The target was a DUF1311 domain-containing protein from Thiothrix: MKKYFLLATSIFAFSGYAIAGTGLPCGEMAKSDSFQTDGEFSQCLTQTDQELNGSFQALKKKMKDRNVEADLKNMQLGWIKMRDAQCTVEAMTANLANGMENRAKTCKIRMTSERTAELDAIADM

The starting nanobody, numbered sequentially along its chain: QVQLQESGGGLVQAGGSLRLSCAASGSVSNIKYMGWYRQAPGKLRELVAAIDDGGDIEYADSVKGRFTISRDNAKNTVYLQMNSLKAEDTAVYYCNAAAFLRGILDFYWGQGTQVTVSS

This is the structural model for those sequences.
């Protein structure tokens, strides 16, 4: 019963965090450069994107009557452009082909996870 | 968008040779590199060889001296000549490319082609 209570607390505590197959959150895997497999990259790209979209929709809902719909759109579109450009720059630090895609993916997972936390913080204000 | 089509895989005896081809189509003017990865069952996918838009080439240590990558720019096609094949070269070989789309680097993969080296 305490094991189930801890699992419920874990689900409750990790609703905003994606977890890779190693048990680390995807953002922590990206910060420590700990990805080992294509499956881990794919899982974390999908999970962090889904979490970002969820947090953005929650923020949009909270702000529905505050006359900032255009600002929310512009804020998120601008952030996506910046992320994709930065991850291109980080990918291009790789030697030739080896590691280039992994650096791009690691960057996207890291920045998307960090952005989700930022949006959640705004929503909690 | 870039589409990649591999061909040339198959079954070969150890010591033999195969030549893989990968033709790129679609938005091919901004390809940064094309190359080959491979994945054996139960193993991680690994770079085999790549050639970039400046003609610089990278090989995995395990294939140096045996494999040669080359490019036909007119056809947007890269080739992997695989000589002195060993059982450990058995894998699915994937064509891979990186290309810029409006300044953003994207990555593309073929469906893969099986290479089987019998001892």
């Amino acid at each position: 019963m305490k094991k189930y209570f801890l699992l419920a607390t874990s689900i409750f505590a990790f609703s905003g965090y994606a977890i890779a197959g190693t048990g680390l959150p995807c953002g922590e895997m990206a910060k420590s450069d700990s990805f080992q497999t294509d499956g881990e990259f794919s899982q974390c790209l999908t999970q962090t994107d889904q979490e970002l979209n969820g947090s953005f929709q929650a923020l949009k809902k909270k702000m529905k009557d505050r006359n900032v719909e255009a600002d929310l759109k512009n804020m998120q579109l601008g952030w996506i452009k910046m992320r994709d450009a930065q991850c291109t720059v980080e990918a291009m630090t790789a030697n030739l082909a080896n590691g280039m895609e992994n650096r791009a993916k690691t960057c996207k997972i890291r920045m998307t996870s960090e952005r989700t936390a930022e949006l959640d913080a705004i929503a909690d204000m | 968008q870039v589409q990649l089509q591999e061909s040339g895989g198959g079954l070969v005896q150890a010591g033999g040779s195969l030549r893989l081809s990968c033709a790129a189509s679609g938005s091919v003017s901004n390809i940064k590199y094309m190359g080959w990865y491979r994945q054996a069952p139960g193993k991680l996918r690994e770079l085999v060889a790549a050639i970039d838009d400046g003609g610089d080439i990278e090989y995995a240590d395990s294939v140096k001296g045996r494999f040669t990558i080359s490019r036909d720019n007119a056809k947007n096609t890269v080739y992997l000549q695989m000589n002195s094949l060993k059982a450990e070269d058995t894998a699915v070989y994937y064509c891979n490319a990186a290309a810029f789309l409006r300044g953003i680097l994207d990555f593309y993969w073929g469906q893969g082609t099986q290479v089987t080296v019998s001892s």

All structures and outcomes here were predicted by a model, not measured, and real binding may differ.

Round 1 put lysine in place of the binder's Ile57, a CDR2 residue that only grazed the target's Leu96. Predicted binding improved, and this became the running best. Lys57 made no more contact than isoleucine had, though a charged side chain may better suit a position at the edge of the interface.

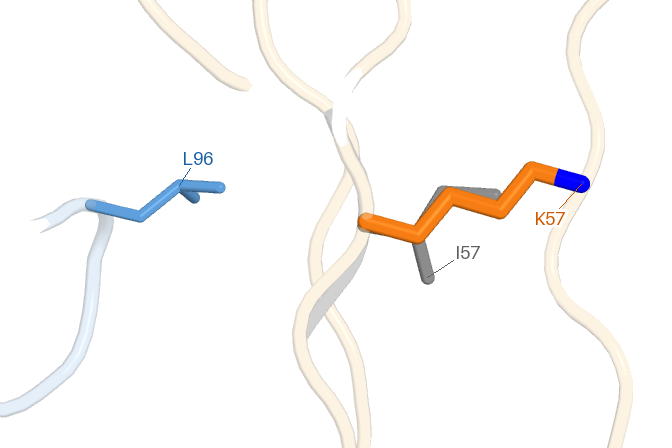
Lysine in place of Ile57 near target Leu96, with the old side chain gray, the new one orange and the target blue. Throughout, dashed lines are the polar contacts of just the one model drawn; the discussion ignores those that don't recur across predictions.

Round 2 tried tyrosine in place of Lys32, which rested against the target's Met92 from CDR1. Set against the running best, the variant's predicted binding was judged about equivalent, so it was not kept. The ring reached target Met100 as well as Met92, without evident benefit.

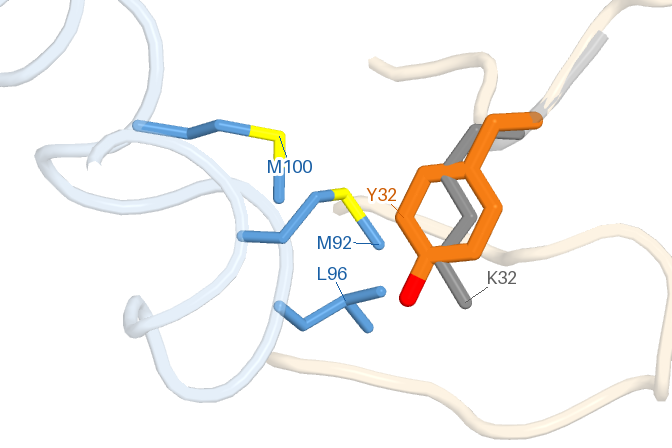
Tyrosine in place of Lys32, with target Met92, Leu96 and Met100.

Round 3 paired tyrosine in place of Lys32, next to target Met92, with glycine in place of Ala98, a CDR3 residue that brushed target Met100. Modelled binding went down against the running best. Tyr32 again met both methionines and the binder's Ala50 gained target Leu96, but Gly98 made no lasting contact. Since tyrosine alone had been neutral, glycine was the likely cause, perhaps by loosening the base of the loop.

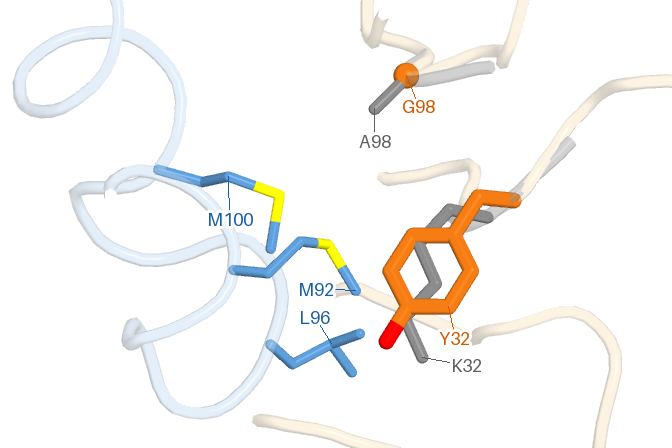
Tyrosine in place of Lys32 and glycine in place of Ala98, with target Met92, Leu96 and Met100.

Round 4 combined leucine in place of Tyr33, aspartate in place of Glu58 and aspartate in place of Gly103. Tyr33 had lain against target Ala97 and Met100, and Gly103 had skimmed target Thr88. Glu58 had touched target Leu96 and Asn98 and hydrogen-bonded to the backbone of Ala97 and Asn98. Binding was predicted to be far weaker. The model could not place the binder reliably; a shorter aspartate might miss those backbone bonds, but no mutation was isolated.

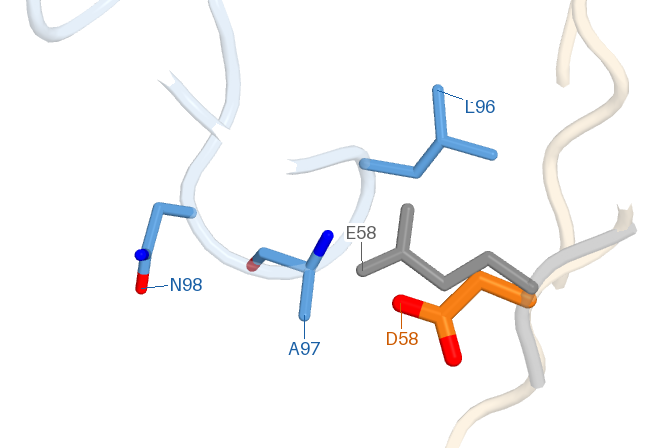
Aspartate in place of Glu58, with target Leu96, Ala97 and Asn98.

Round 5 brought tryptophan in place of Lys57, leucine in place of Gly103 and asparagine in place of Ile104. The first two sites had grazed target Leu96 and Thr88 respectively, while Ile104 had covered target Asp84 and Ala85. Expected binding was greatly reduced. The bulkier residues gained nothing, and Asn104 lost Ala85. The binder's Leu105 and Trp109 also stopped nestling against target Thr88 and Glu101, suggesting that CDR3 had shifted.

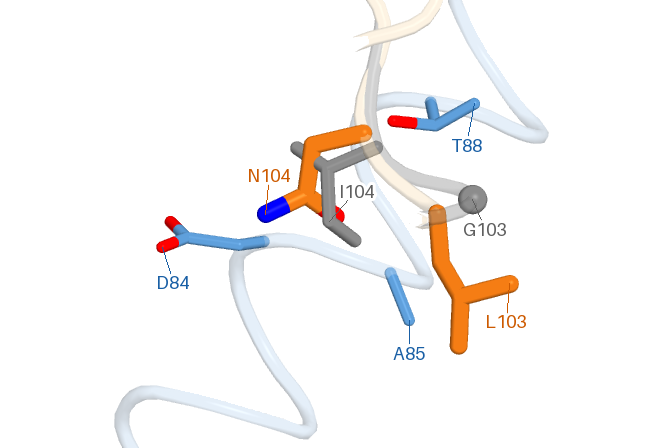
Asparagine in place of Ile104 and leucine in place of Gly103, with target Asp84, Ala85 and Thr88.

Round 6 used valine in place of Glu58, which bonded to the target's backbone, and leucine in place of Phe107, which sat against target Met100, Glu101 and Ala104. The model judged binding far worse than for the running best and found no convincing arrangement. Valine's side chain cannot hydrogen-bond, and leucine lacks a broad ring, so either could have mattered.

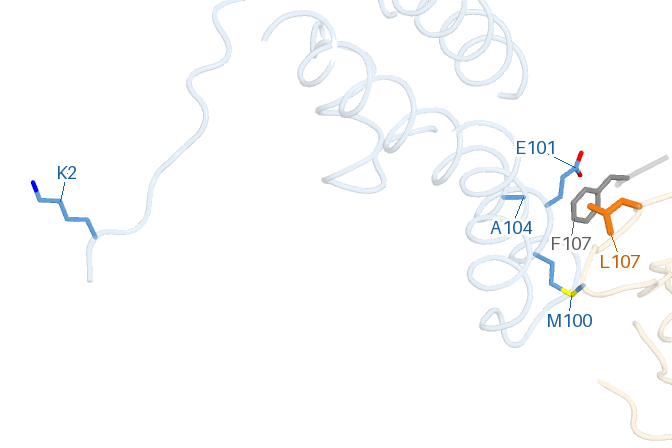
Leucine in place of Phe107, with target Met100, Glu101 and Ala104.

Round 7 introduced tyrosine in place of Lys32, asparagine in place of Asp53 and isoleucine in place of Leu105. Lys32 had touched target Met92, Asp53 had no regular partner, and Leu105 had touched target Thr88 and Met100. Computed binding went up, and all three mutations were carried forward. Tyr32 added Met100, and its neighbor Tyr33 gained target Leu96. Ile105 gave up Met100 but stayed against Thr88, keeping a backbone hydrogen bond to it. Tyrosine alone had been neutral, so the gain probably involved at least one of the others.

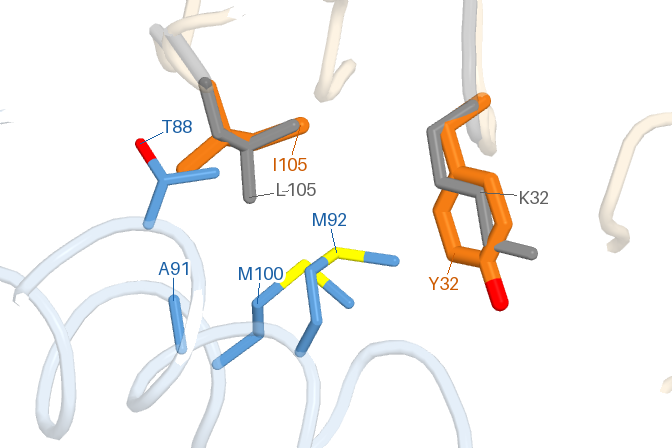
Isoleucine in place of Leu105 and tyrosine in place of Lys32, with target Thr88, Ala91, Met92 and Met100.

Round 8 tested isoleucine in place of Val28, a CDR1 residue with no persistent target contact. Predicted binding was about the same, and valine stayed. The binder's Phe100 picked up target Thr88, but Ile28 remained out of reach, which probably explains the indifference.

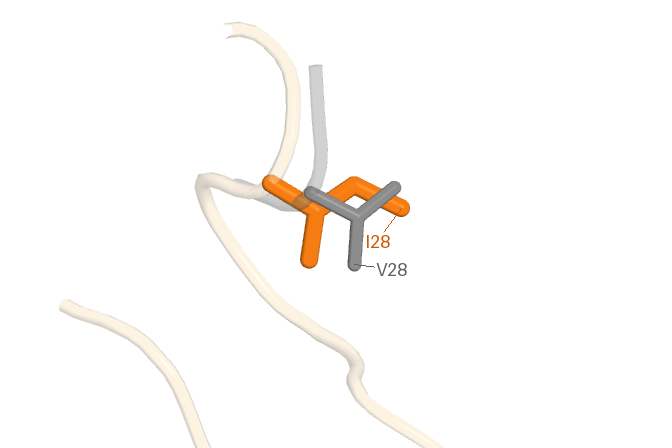
Isoleucine in place of Val28, with no target residue near enough to show.

Round 9 put glycine in place of Lys57, tyrosine in place of Ile105 and tryptophan in place of Phe107. On the target, Lys57 had brushed Leu96, Ile105 had held Thr88, and Phe107 had covered Met100, Glu101 and Ala104. Predicted binding fell sharply. No dependable complex emerged, possibly because the larger rings crowded the target's helices.

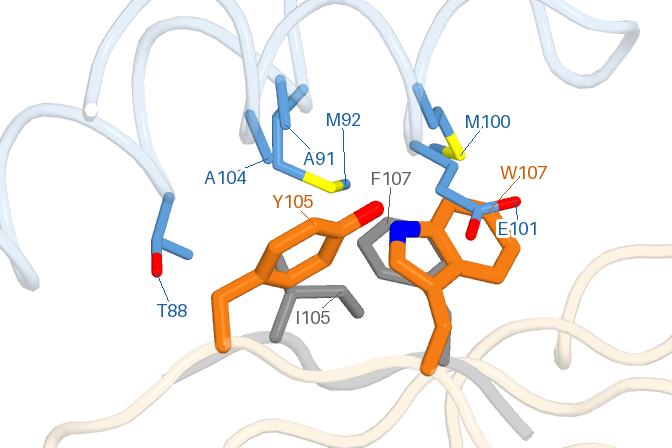
Tyrosine in place of Ile105 and tryptophan in place of Phe107, with target residues including Thr88, Met100, Glu101 and Ala104.

Round 10 tried tyrosine in place of Asp52, which leaned on target Leu96, and isoleucine in place of Phe107, by target Met100, Glu101 and Ala104. Compared with the running best, modelled binding was judged far worse. The binder's placement was uncertain, leaving both added bulk at 52 and the lost ring at 107 as candidates.

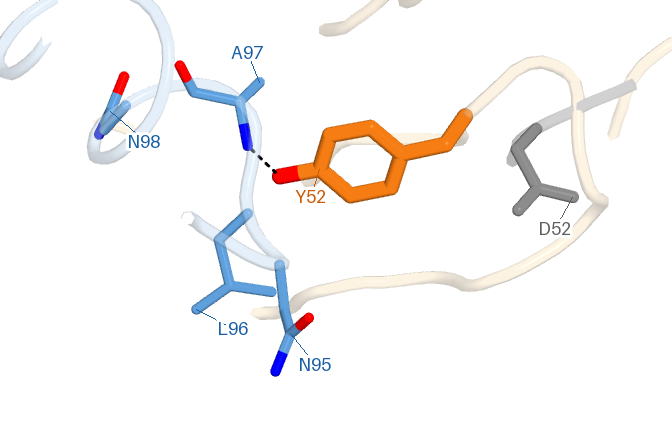
Tyrosine in place of Asp52, with target Asn95, Leu96, Ala97 and Asn98.

Round 11 made one mutation, isoleucine in place of the binder's Ala98, which lightly touched target Met100. Computed binding was far down on the running best, with no settled docking position. Together with the glycine result, this suggested a site suited to a methyl group and little more.

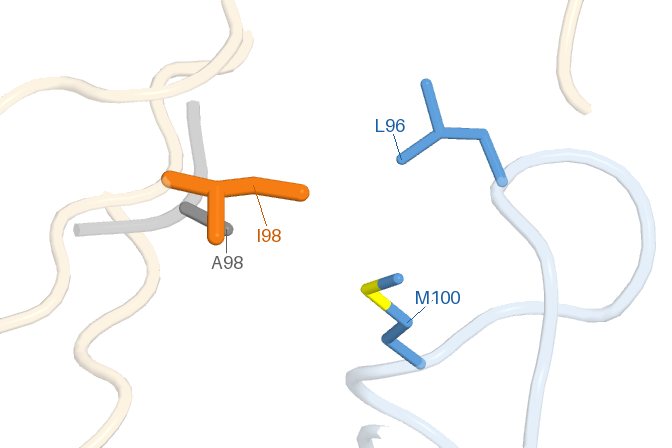
Isoleucine in place of Ala98, with target Leu96 and Met100.

Round 12 put phenylalanine in place of Ile105, the partner of target Thr88. Binding was expected to be much weaker, and the model could not seat the binder with confidence. As tyrosine here had also been part of a steep loss, the site may lack room for an aromatic ring.

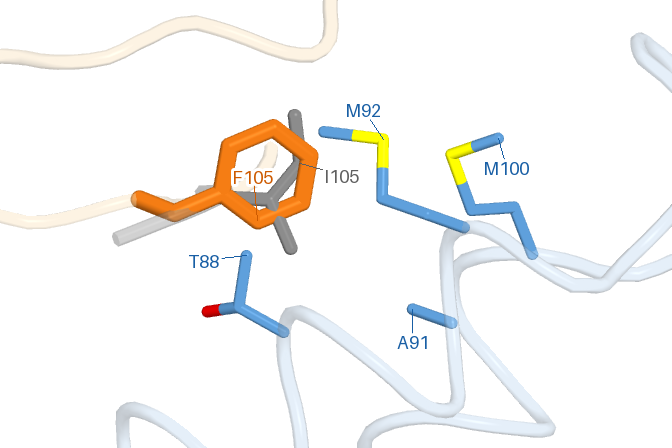
Phenylalanine in place of Ile105, with target Thr88, Ala91, Met92 and Met100.

Round 13 tested tyrosine in place of Phe107, the ring against target Met100, Glu101 and Ala104. Predicted binding was greatly reduced, and no reliable complex formed in the model. Tyrosine adds just a hydroxyl, and every other replacement here had accompanied a large loss, so the site probably needs phenylalanine's particular nonpolar shape.

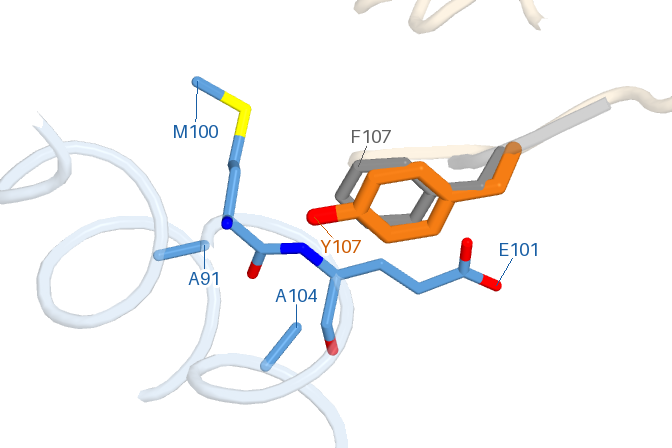
Tyrosine in place of Phe107, laid onto the earlier design's pose, with target Ala91, Met100, Glu101 and Ala104.

Round 14 combined serine in place of Asp52, which lay against target Leu96, with asparagine in place of Asp106, which had no stable target contact. The variant's predicted binding was judged better, making it the running best. Ser52 only grazed Leu96, which the binder's Tyr32 now reached, while binder Leu44 lost target Thr37. Shedding two negative charges may have suited a target surface bearing Asp84 and Glu101, though neither mutation was tested alone.

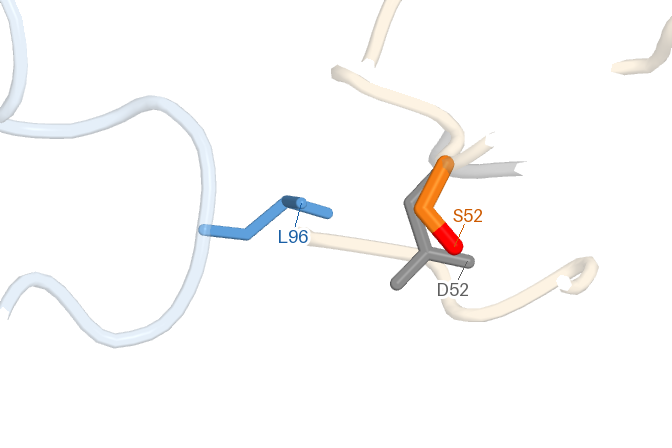
Serine in place of Asp52, with target Leu96.

Round 15 tried arginine in place of Tyr33, which spanned target Leu96, Ala97 and Met100. Modelled binding dropped far below the running best, with no clear binding geometry. A flexible, charged side chain was probably a poor substitute for a ring on this hydrophobic patch.

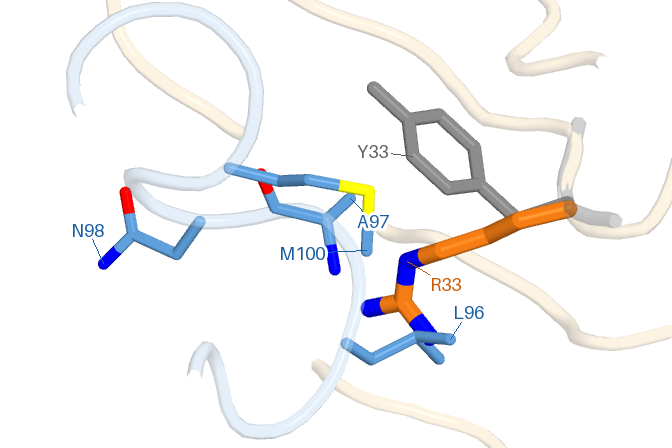
Arginine in place of Tyr33, laid onto the earlier design's pose, with target Leu96, Ala97, Asn98 and Met100.

Round 16 put isoleucine in place of Lys57, at the fringe of target Leu96, and aspartate in place of Ile104, over target Asp84 and Ala85. Predicted binding was weaker. Asp104 formed a salt bridge with target Lys108, but lost Ala85 and sat close to the similarly charged Asp84. Repulsion may have outweighed the bridge, and undoing round 1 may also have contributed.

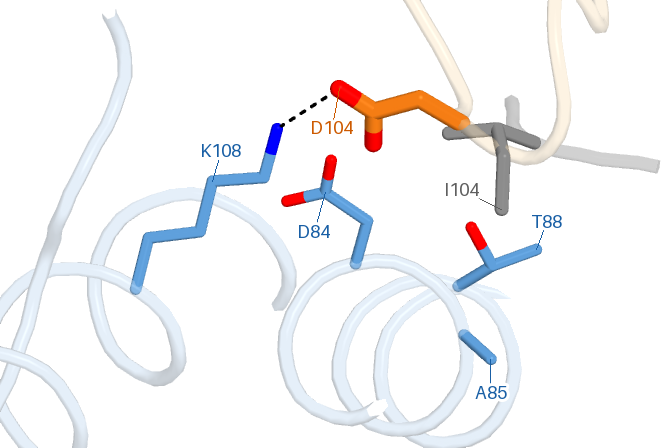
Aspartate in place of Ile104, with target Asp84, Ala85, Thr88 and Lys108.

Round 17 used isoleucine in place of Lys57, glutamate in place of Arg102 and leucine in place of Ile104. Lys57 had skimmed target Leu96, Arg102 had no consistent partner, and Ile104 had touched target Asp84 and Ala85. Expected binding was essentially unchanged, so the running best stood. Leu104 kept both contacts and the binder's Ile105 gained target Met92, hinting that another aliphatic residue can serve at 104.

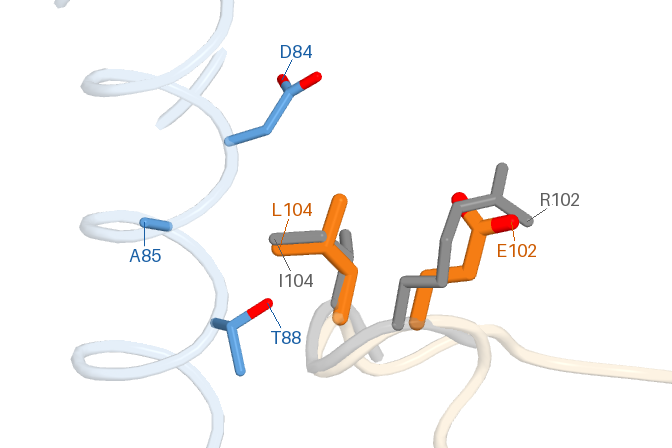
Leucine in place of Ile104 and glutamate in place of Arg102, with target Asp84, Ala85 and Thr88.

The overall best came from round 14 and carried Tyr32, Ser52, Asn53, Lys57, Ile105 and Asn106. It was predicted to bind far better than the start, through a confidently modelled interface.

Its sequence: QVQLQESGGGLVQAGGSLRLSCAASGSVSNIYYMGWYRQAPGKLRELVAAISNGGDKEYADSVKGRFTISRDNAKNTVYLQMNSLKAEDTAVYYCNAAAFLRGIINFYWGQGTQVTVSS

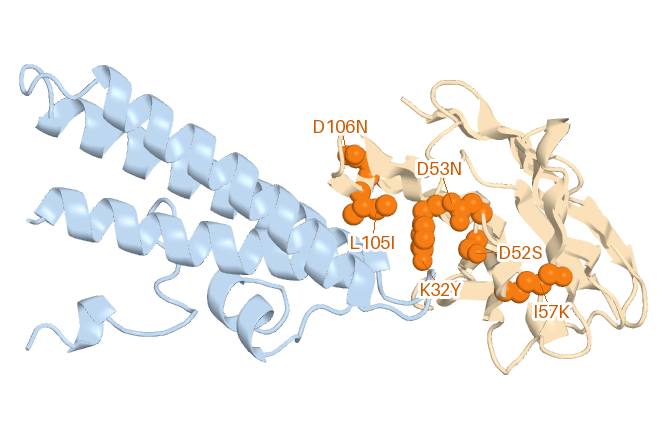
The final complex, with the target pale blue, the binder pale orange and side chains that differ from the start as orange spheres.

For this target, the predictions favored aromatic residues at binder positions 32 and 33, over the hydrophobic patch of target Met92, Leu96, Ala97 and Met100. In CDR3, they favored Phe107 against target Met100, Glu101 and Ala104, aliphatic side chains at 104 and 105 along the helix bearing target Ala85 and Thr88, and a small alanine at 98. The best model also had binder Glu58 and Tyr37 hydrogen-bonded to the target's loop backbone, Phe100 on target Met92, Arg45 paired with target Asp38, and Trp109 bonded to target Glu101.

Around that core, the predictions leaned toward lysine at 57 and neutral polar residues at 52, 53 and 106, although those three changed only alongside other mutations. They argued against replacing Phe107, resizing Ala98, or putting a ring at 105 or arginine at 33, and, less directly, against shortening Glu58 or placing an acid at 104 beside the target's Asp84.